# Side-chain replacements in a minibinder against a DUF4287 domain-containing protein

The starting design was a 67-residue minibinder whose three helices lay across a DUF4287 domain-containing protein from Actinomycetes, reaching both a helical region and a set of strands. All structures described here were generated by a model, and all effects on binding were predicted from them rather than measured.

Target sequence: MASKAASISTATGTDWTDWDAWLTAQGALTAPHAEIARLALQRVHDLGITTHAGNGKPFNDGWWSQTIAIEYGHQHGLREKGQLAAGDHAVTASKKVVGSLDELLERWCAVVSGREEFDGVALAAEPQVRSTEKWRYWRAKLADGSSVNVDISADRVAVQHAALGSAEDRERWRPFWKKLLAEL

Starting binder sequence: NSNKRELSDEEMERFIRAVAEAALSQADLSPEEAVEHFLLWAETEKIYVSQGQAMRFLEVVEEVRNR

Modelled complex:
């Protein structure tokens, strides 16, 4: 997506190059996203910005502080597409299926029941199941230190395999999870 | 993730809708941009978001857009 620098300048009344220089002076090049967002929010408040400078409407400081932090991270290469602030590698996969929450959980458990390993990596502990009114969860830890979080809604089963060591691991695991999801 | 709070279903729906409303006040975000905003905002607030909840956010954005 295109740069948001012009939108930030218009909304805040402060040119993007001034935002960029100020954030860099505050140490943003080595800060996690949350800290960059906090710095941006603090500066919005310190500059007294309460209205959008371009259209006069109320200024949404939460939204714009995130927009500023995101643009800073993009311009300085602080995140890859699909990588969040912590730097963890994760893979996601899902399948659209329709059913009751308990029915879909039972179907997922039938696919994974009795397995001691996934793609050659052993389970570190027995998988755990958790339920809320709207969700069912199946959660597993693997011997390599990674974690698998499956969440189920009425129309979908979604897998997130997190804490992977590399992007290469992510691409190795994606077809494995897609194959298991296809068995639903 | 020991640092992140798991919201109740009701709290998560409210958070999702608040961010979706903010996103549409800013207009014309792609789905990827909207999800990026949502996930990074959740990270800033130390809120755990599952993959299914991120996908729910996108559904809510479309609901709000079509009102």
């Amino acid at each position: 997506m295109a740069s948001k620098a012009a939108s930030i300048s218009t909304a805040t009344g402060t040119d993007w190059t001034d935002w960029d220089a100020w954030l860099t002076a505050q140490g943003a090049l080595t800060a996690p996203h949350a800290e960059i967002a906090r710095l941006a929010l603090q500066r919005v408040h310190d500059l007294g910005i309460t209205t959008h400078a371009g259209n006069g409407k109320p200024f949404n400081d939460g939204w714009w502080s995130q927009t500023i932090a995101i643009e800073y991270g993009h311009q300085h290469g602080l995140r890859e597409k699909g990588q969040l602030a912590a730097g963890d590698h994760a893979v996601t996969a899902s399948k659209k299926v329709v059913g009751s929450l308990d029915e879909l959980l039972e179907r997922w458990c039938a696919v994974v029941s009795g397995r001691e390993e996934f793609d050659g990596v052993a389970l570190a502990a027995e998988p755990q199941v958790r339920s809320t009114e709207k969700w069912r969860y199946w959660r597993a830890k693997l011997a390599d230190g990674s974690s698998v979080n499956v969440d189920i809604s009425a129309d979908r089963v979604a897998v997130q395999h997190a804490a992977l060591g590399s992007a290469e691991d992510r691409e190795r695991w994606r077809p494995f999870w897609k194959k298991l999801l296809a068995e639903l | 993730n020991s640092n992140k709070r798991e919201l109740s279903d009701e709290e998560m729906e409210r958070f999702i809708r608040a961010v979706a409303e903010a996103a549409l006040s800013q207009a014309d975000l792609s789905p990827e941009e909207a999800v990026e905003h949502f996930l990074l905002w959740a990270e800033t607030e130390k809120i755990y978001v599952s993959q299914g909840q991120a996908m729910r956010f996108l559904e809510v954005v479309e609901e709000v857009r079509n009102r």

In the helical region, the target's Trp63 was surrounded by binder residues Ala22, Ala23, Gln26, Leu29, His37 and Trp41. Nearby, Glu32, Glu33 and Glu36 of the binder's second helix formed salt bridges with target Lys81, Lys4 and Arg79, respectively. The third helix met the strands around target Asp151, while binder Glu6 paired with target Arg130 and Arg139. Each subsequent design carried a single replacement in the best design so far, termed the incumbent.

1. E32L, in the binder's second helix, weakened the modelled interaction. Glu32 had formed a salt bridge with target Lys81, whereas leucine only grazed target Met1. A distant salt bridge between binder Glu59 and target Arg156 also disappeared. Charge pairing seemed to have been given up for little hydrophobic burial, and the starting design remained the incumbent.

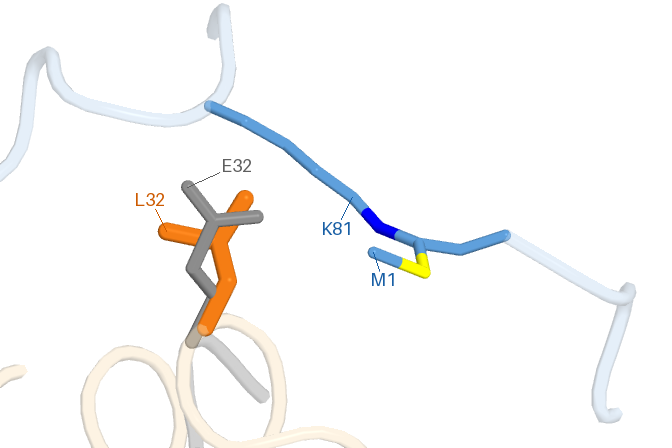
E32L beside target Met1 and Lys81, with the old side chain in gray, the new one in orange and target residues in blue. In every panel, a dashed line is a polar contact in that particular model; the discussion ignores those that don't recur across predictions.

2. H37M, further along the same helix, left the modelled interaction about as strong as before. Methionine lay against target Trp63, Gln66, Thr67 and Ile70, as histidine had, but lacked the hydrogen bond to Thr67. Binder Leu40 also lost touch with target Leu84. A flexible side chain of similar size could apparently fill this site without that bond. The replacement was not retained.

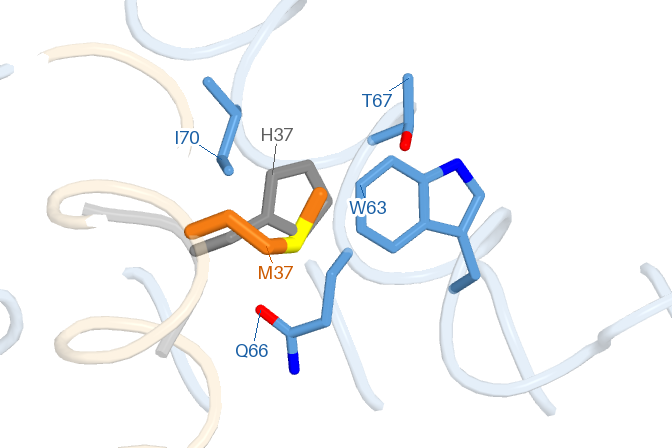
H37M among target Trp63, Gln66, Thr67 and Ile70.

3. With A23S, in the first helix, the modelled interaction became stronger. Serine rested against target Trp63 just as alanine had, so its own contacts did not explain the gain. Elsewhere, binder Ser25 joined the group around Trp63 and binder Asp9 settled against target Thr132, although the losses included a hydrogen bond from binder Gln26 to target Trp64. The small polar side chain may have adjusted how the end of the helix sat. This design became the incumbent.

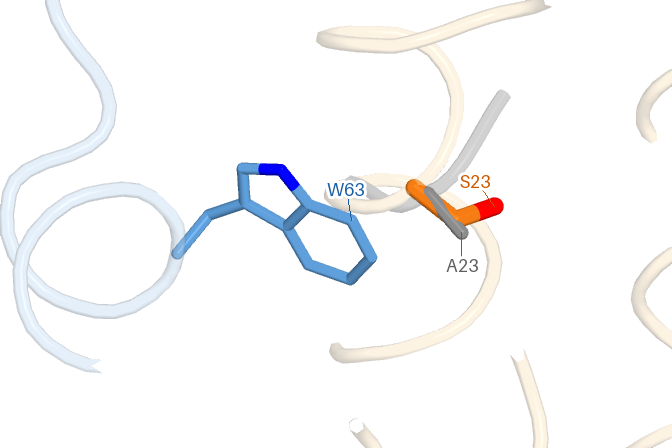
A23S next to target Trp63.

4. Q26Y, in the loop after the first helix, gave a weaker modelled interaction. In the incumbent, Gln26 lay against target Trp63 and Trp64 and hydrogen-bonded to Trp63 and Thr67. Tyrosine instead met target Lys4 and Ser7, with a hydrogen bond to the latter. The bulky ring probably could not occupy the place of the slender amide, and its new partners seemed a poor exchange. Gln26 was kept.

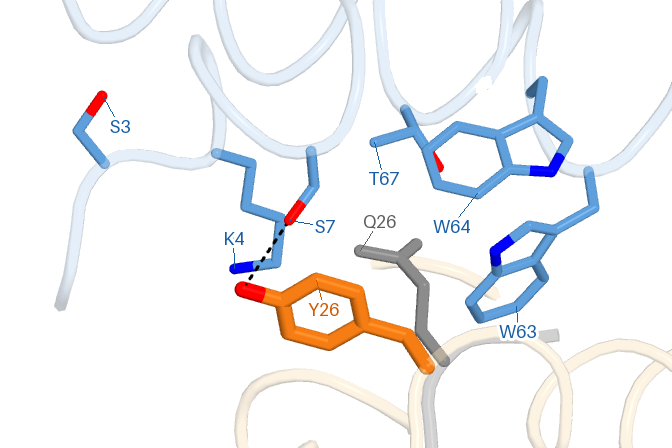
Q26Y with target Lys4, Ser7, Trp63, Trp64 and Thr67.

5. H37G made the modelled interaction far weaker. Binder His37 had fitted against target Trp63, Gln66 and Ile70, with hydrogen bonds to Thr67 and the backbone of Trp63. Glycine kept only a faint contact with Ile70, and binder Ser25 left Trp63 while Val19 approached it. Since methionine had been tolerated, the likeliest cause was lost side-chain volume, perhaps compounded by the tendency of glycine to destabilize helices. The incumbent stood.

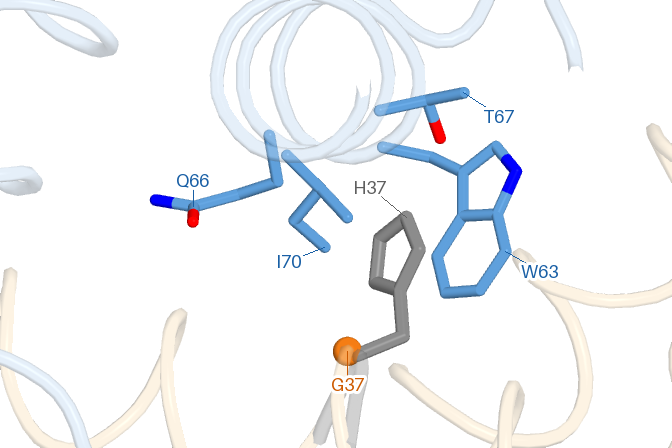
H37G shown with target Trp63, Gln66, Thr67 and Ile70.

6. E10F, in the first helix, made no appreciable difference to the modelled interaction. Binder Glu10 had been close to the similarly charged target Glu133. Phenylalanine removed that potential repulsion but found no lasting partner, which suggested that the position contributed little to the interface. It was not carried forward.

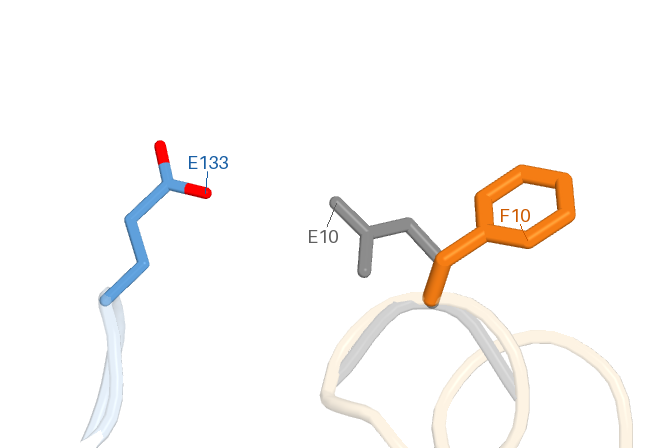
E10F and target Glu133.

7. E32L, now made in the incumbent carrying Ser23, greatly weakened the modelled interaction. The salt bridge to target Lys81 was lost again, and this time the binder shifted on the target. Leu32 arrived at the strands, touching target Asp151, Ala158 and Gln160 and forming a backbone hydrogen bond to Asp151. Binder Ser30 and Pro31 reached target Trp135, but binder Glu6 parted from target Arg139, and binder Asp9 from target Thr132. The new leucine contacts thus belonged to a different and apparently poorer arrangement, and the design was set aside.

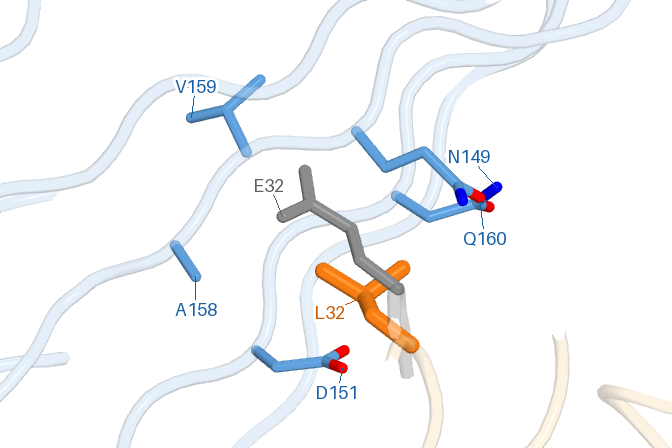
E32L, with the old binder laid onto the new pose, near target Asn149, Asp151, Ala158, Val159 and Gln160.

8. After E32D, the modelled interaction was essentially unchanged. The shorter aspartate lost the salt bridge to target Lys81 and made no persistent contact of its own. Loss of that bridge alone was therefore unlikely to explain the leucine results. More plausibly, the position suited an acidic or at least polar residue, whether or not it was paired. The incumbent kept Glu32.

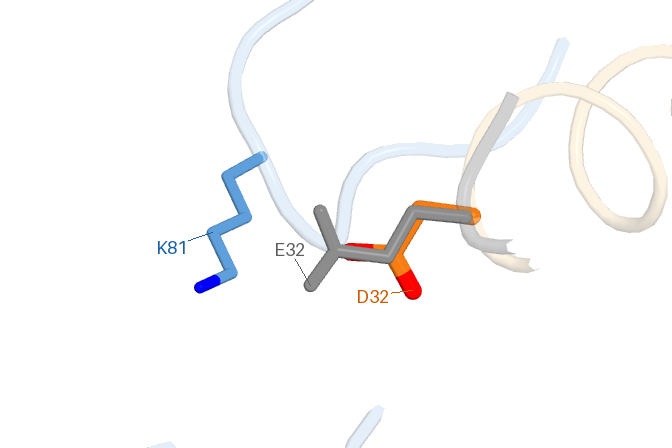
E32D and target Lys81.

9. M55L, in the third helix, strengthened the modelled interaction. Methionine and leucine both leaned against target Arg156, and elsewhere binder Asp9 lost its close packing with target Thr132, so the contacts offered no clear explanation. Leucine favors helices and is less flexible than methionine, and it may have presented a steadier surface to the aliphatic part of the arginine. This design, carrying A23S and M55L, became the incumbent.

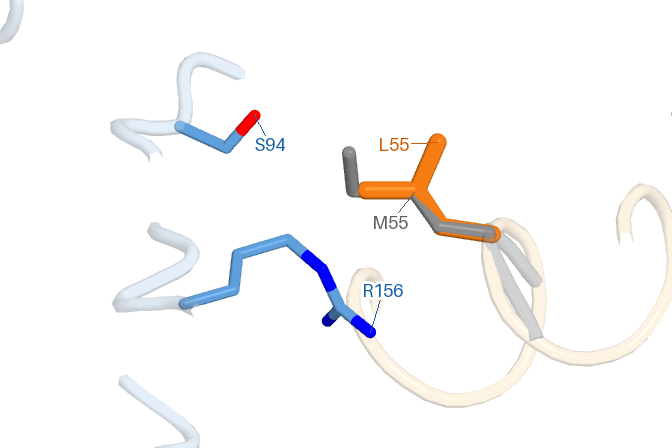
M55L with target Ser94 and Arg156.

10. Q53D, also in the third helix, produced a much weaker modelled interaction. Gln53 had lain against target Trp135 and hydrogen-bonded to target Tyr137, but aspartate held no stable contact, and the binder moved. It gained contacts around target Trp63 and Trp64, while Glu6 lost its salt bridges to target Arg130 and Arg139 and Asp9 lost its hydrogen bond to target Thr132. A short, charged side chain was probably ill suited to this aromatic patch. Gln53 stayed.

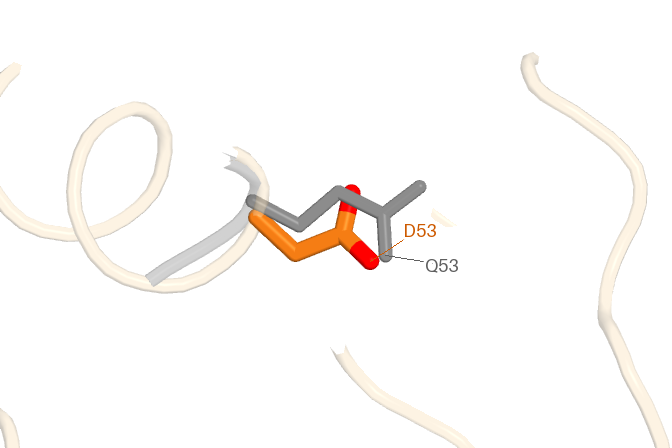
Q53D, with the old binder laid onto the new pose and no target residues drawn.

11. With Q26H, the modelled interaction became weaker. Unlike tyrosine, histidine stayed against target Trp63 and Trp64, and it also touched target Lys4. However, the hydrogen bonds from glutamine to Trp63 and Thr67 were gone, as was the bond from binder His37 to the Trp63 backbone. Both ring replacements therefore pointed to the reach and hydrogen-bonding geometry of glutamine as the useful features. The incumbent was unchanged.

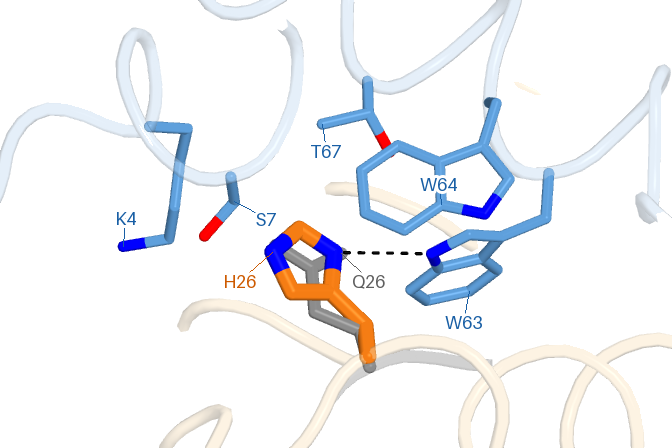
Q26H among target Lys4, Ser7, Trp63, Trp64 and Thr67.

12. E33D, in the second helix, reduced the strength of the modelled interaction. Aspartate kept the salt bridge to target Lys4 and added another to target Lys81, but gave up the contact that glutamate had made with target Met1. Binder Glu36 also left Met1, and binder Gln26 left target Trp64. The packing allowed by the longer side chain appeared to be worth more than the added charge pairing, and Glu33 was retained.

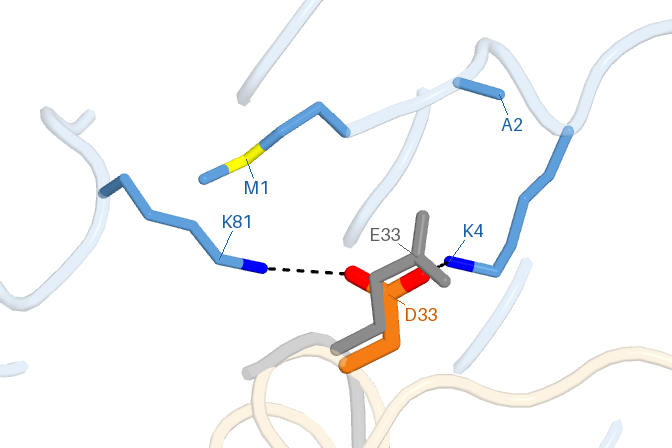
E33D with target Met1, Ala2, Lys4 and Lys81.

13. The modelled interaction held roughly level with L40A, in the second helix. Leucine had touched target His33, Ile70, Arg79 and Ala85, of which alanine kept His33 and Ile70. Binder Glu36 gained packing against target Ile70 and His74, and binder Glu43 moved from target Ala85 to His33, so these neighbors may have compensated for the lost bulk. The incumbent kept Leu40.

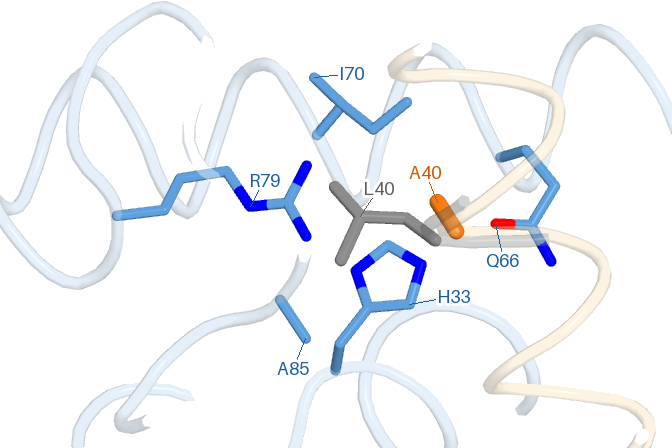
L40A among target His33, Gln66, Ile70, Arg79 and Ala85.

14. G52L, near the start of the third helix, left the modelled interaction neither clearly stronger nor weaker. Leucine preserved the backbone hydrogen bond from glycine to target Asp151 and added side-chain contacts with target Trp135, Asp151, Ile152, Ser153, Arg156 and Ala158. Binder Glu13 also gained a salt bridge to target Lys134, but binder Leu55 lost its contact with Arg156. That loss may have offset the gains, and the replacement was not adopted.

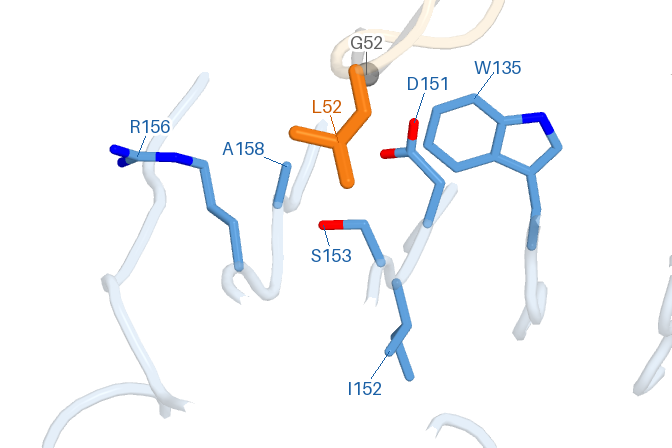
G52L with target Trp135, Asp151, Ile152, Ser153, Arg156 and Ala158.

15. S23A, which restored the original residue while keeping Leu55, left the modelled interaction far weaker. Alanine still touched target Trp63, but binder Ser25 no longer did, and binder Gln26 lost its hydrogen bond to that tryptophan. Together with the third design, this suggested that serine acted indirectly, by positioning its neighbors. Ser23 was kept.

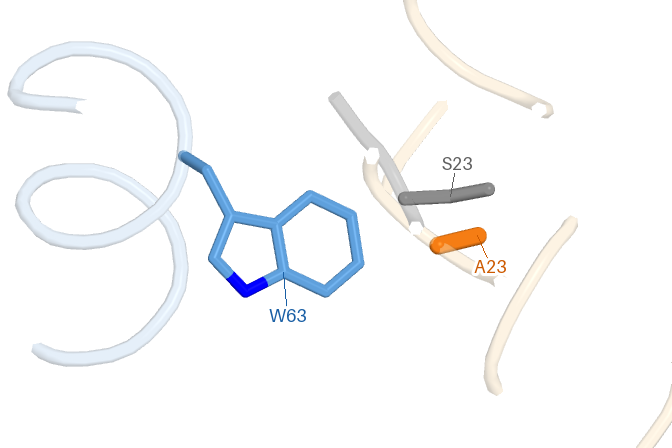
S23A next to target Trp63.

The best design overall was the ninth, which combined A23S and M55L. Its modelled interaction was far stronger than that of the starting design, and its interface was predicted with confidence.

Final binder sequence: NSNKRELSDEEMERFIRAVAEASLSQADLSPEEAVEHFLLWAETEKIYVSQGQALRFLEVVEEVRNR

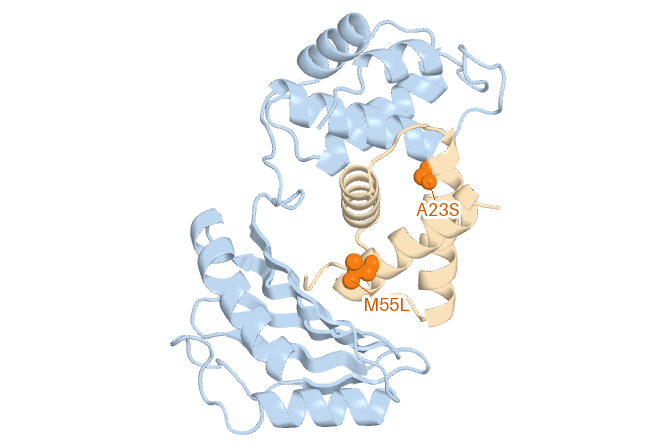
The whole final complex, with the target in pale blue, the binder in pale orange and the side chains introduced by A23S and M55L as orange spheres.

Taken together, the predictions favored a binder that enclosed target Trp63 while also holding the strands. Around the tryptophan, they favored serine over alanine at binder position 23, a hydrogen-bonding glutamine at 26 and a space-filling residue such as histidine or methionine at 37. Binder Ala22, Ser25, Leu29 and Trp41 completed this group but were never varied. Toward the target's basic residues, the preference was for an acid of either length at binder position 32 and the longer glutamate at 33. At the strands, it was for binder Gln53 against target Trp135 and Tyr137 and binder Leu55 against target Arg156, in a pose that preserved the salt bridges of binder Glu6 and the hydrogen bonds to target Asp151.

The replacements tried at binder positions 10, 40 and 52 made little predicted difference, even where they added contacts. The changes that the predictions disfavored were aromatic rings at 26, leucine at 32, a shortened acid at 33, glycine at 37, aspartate at 53 and a return to alanine at 23.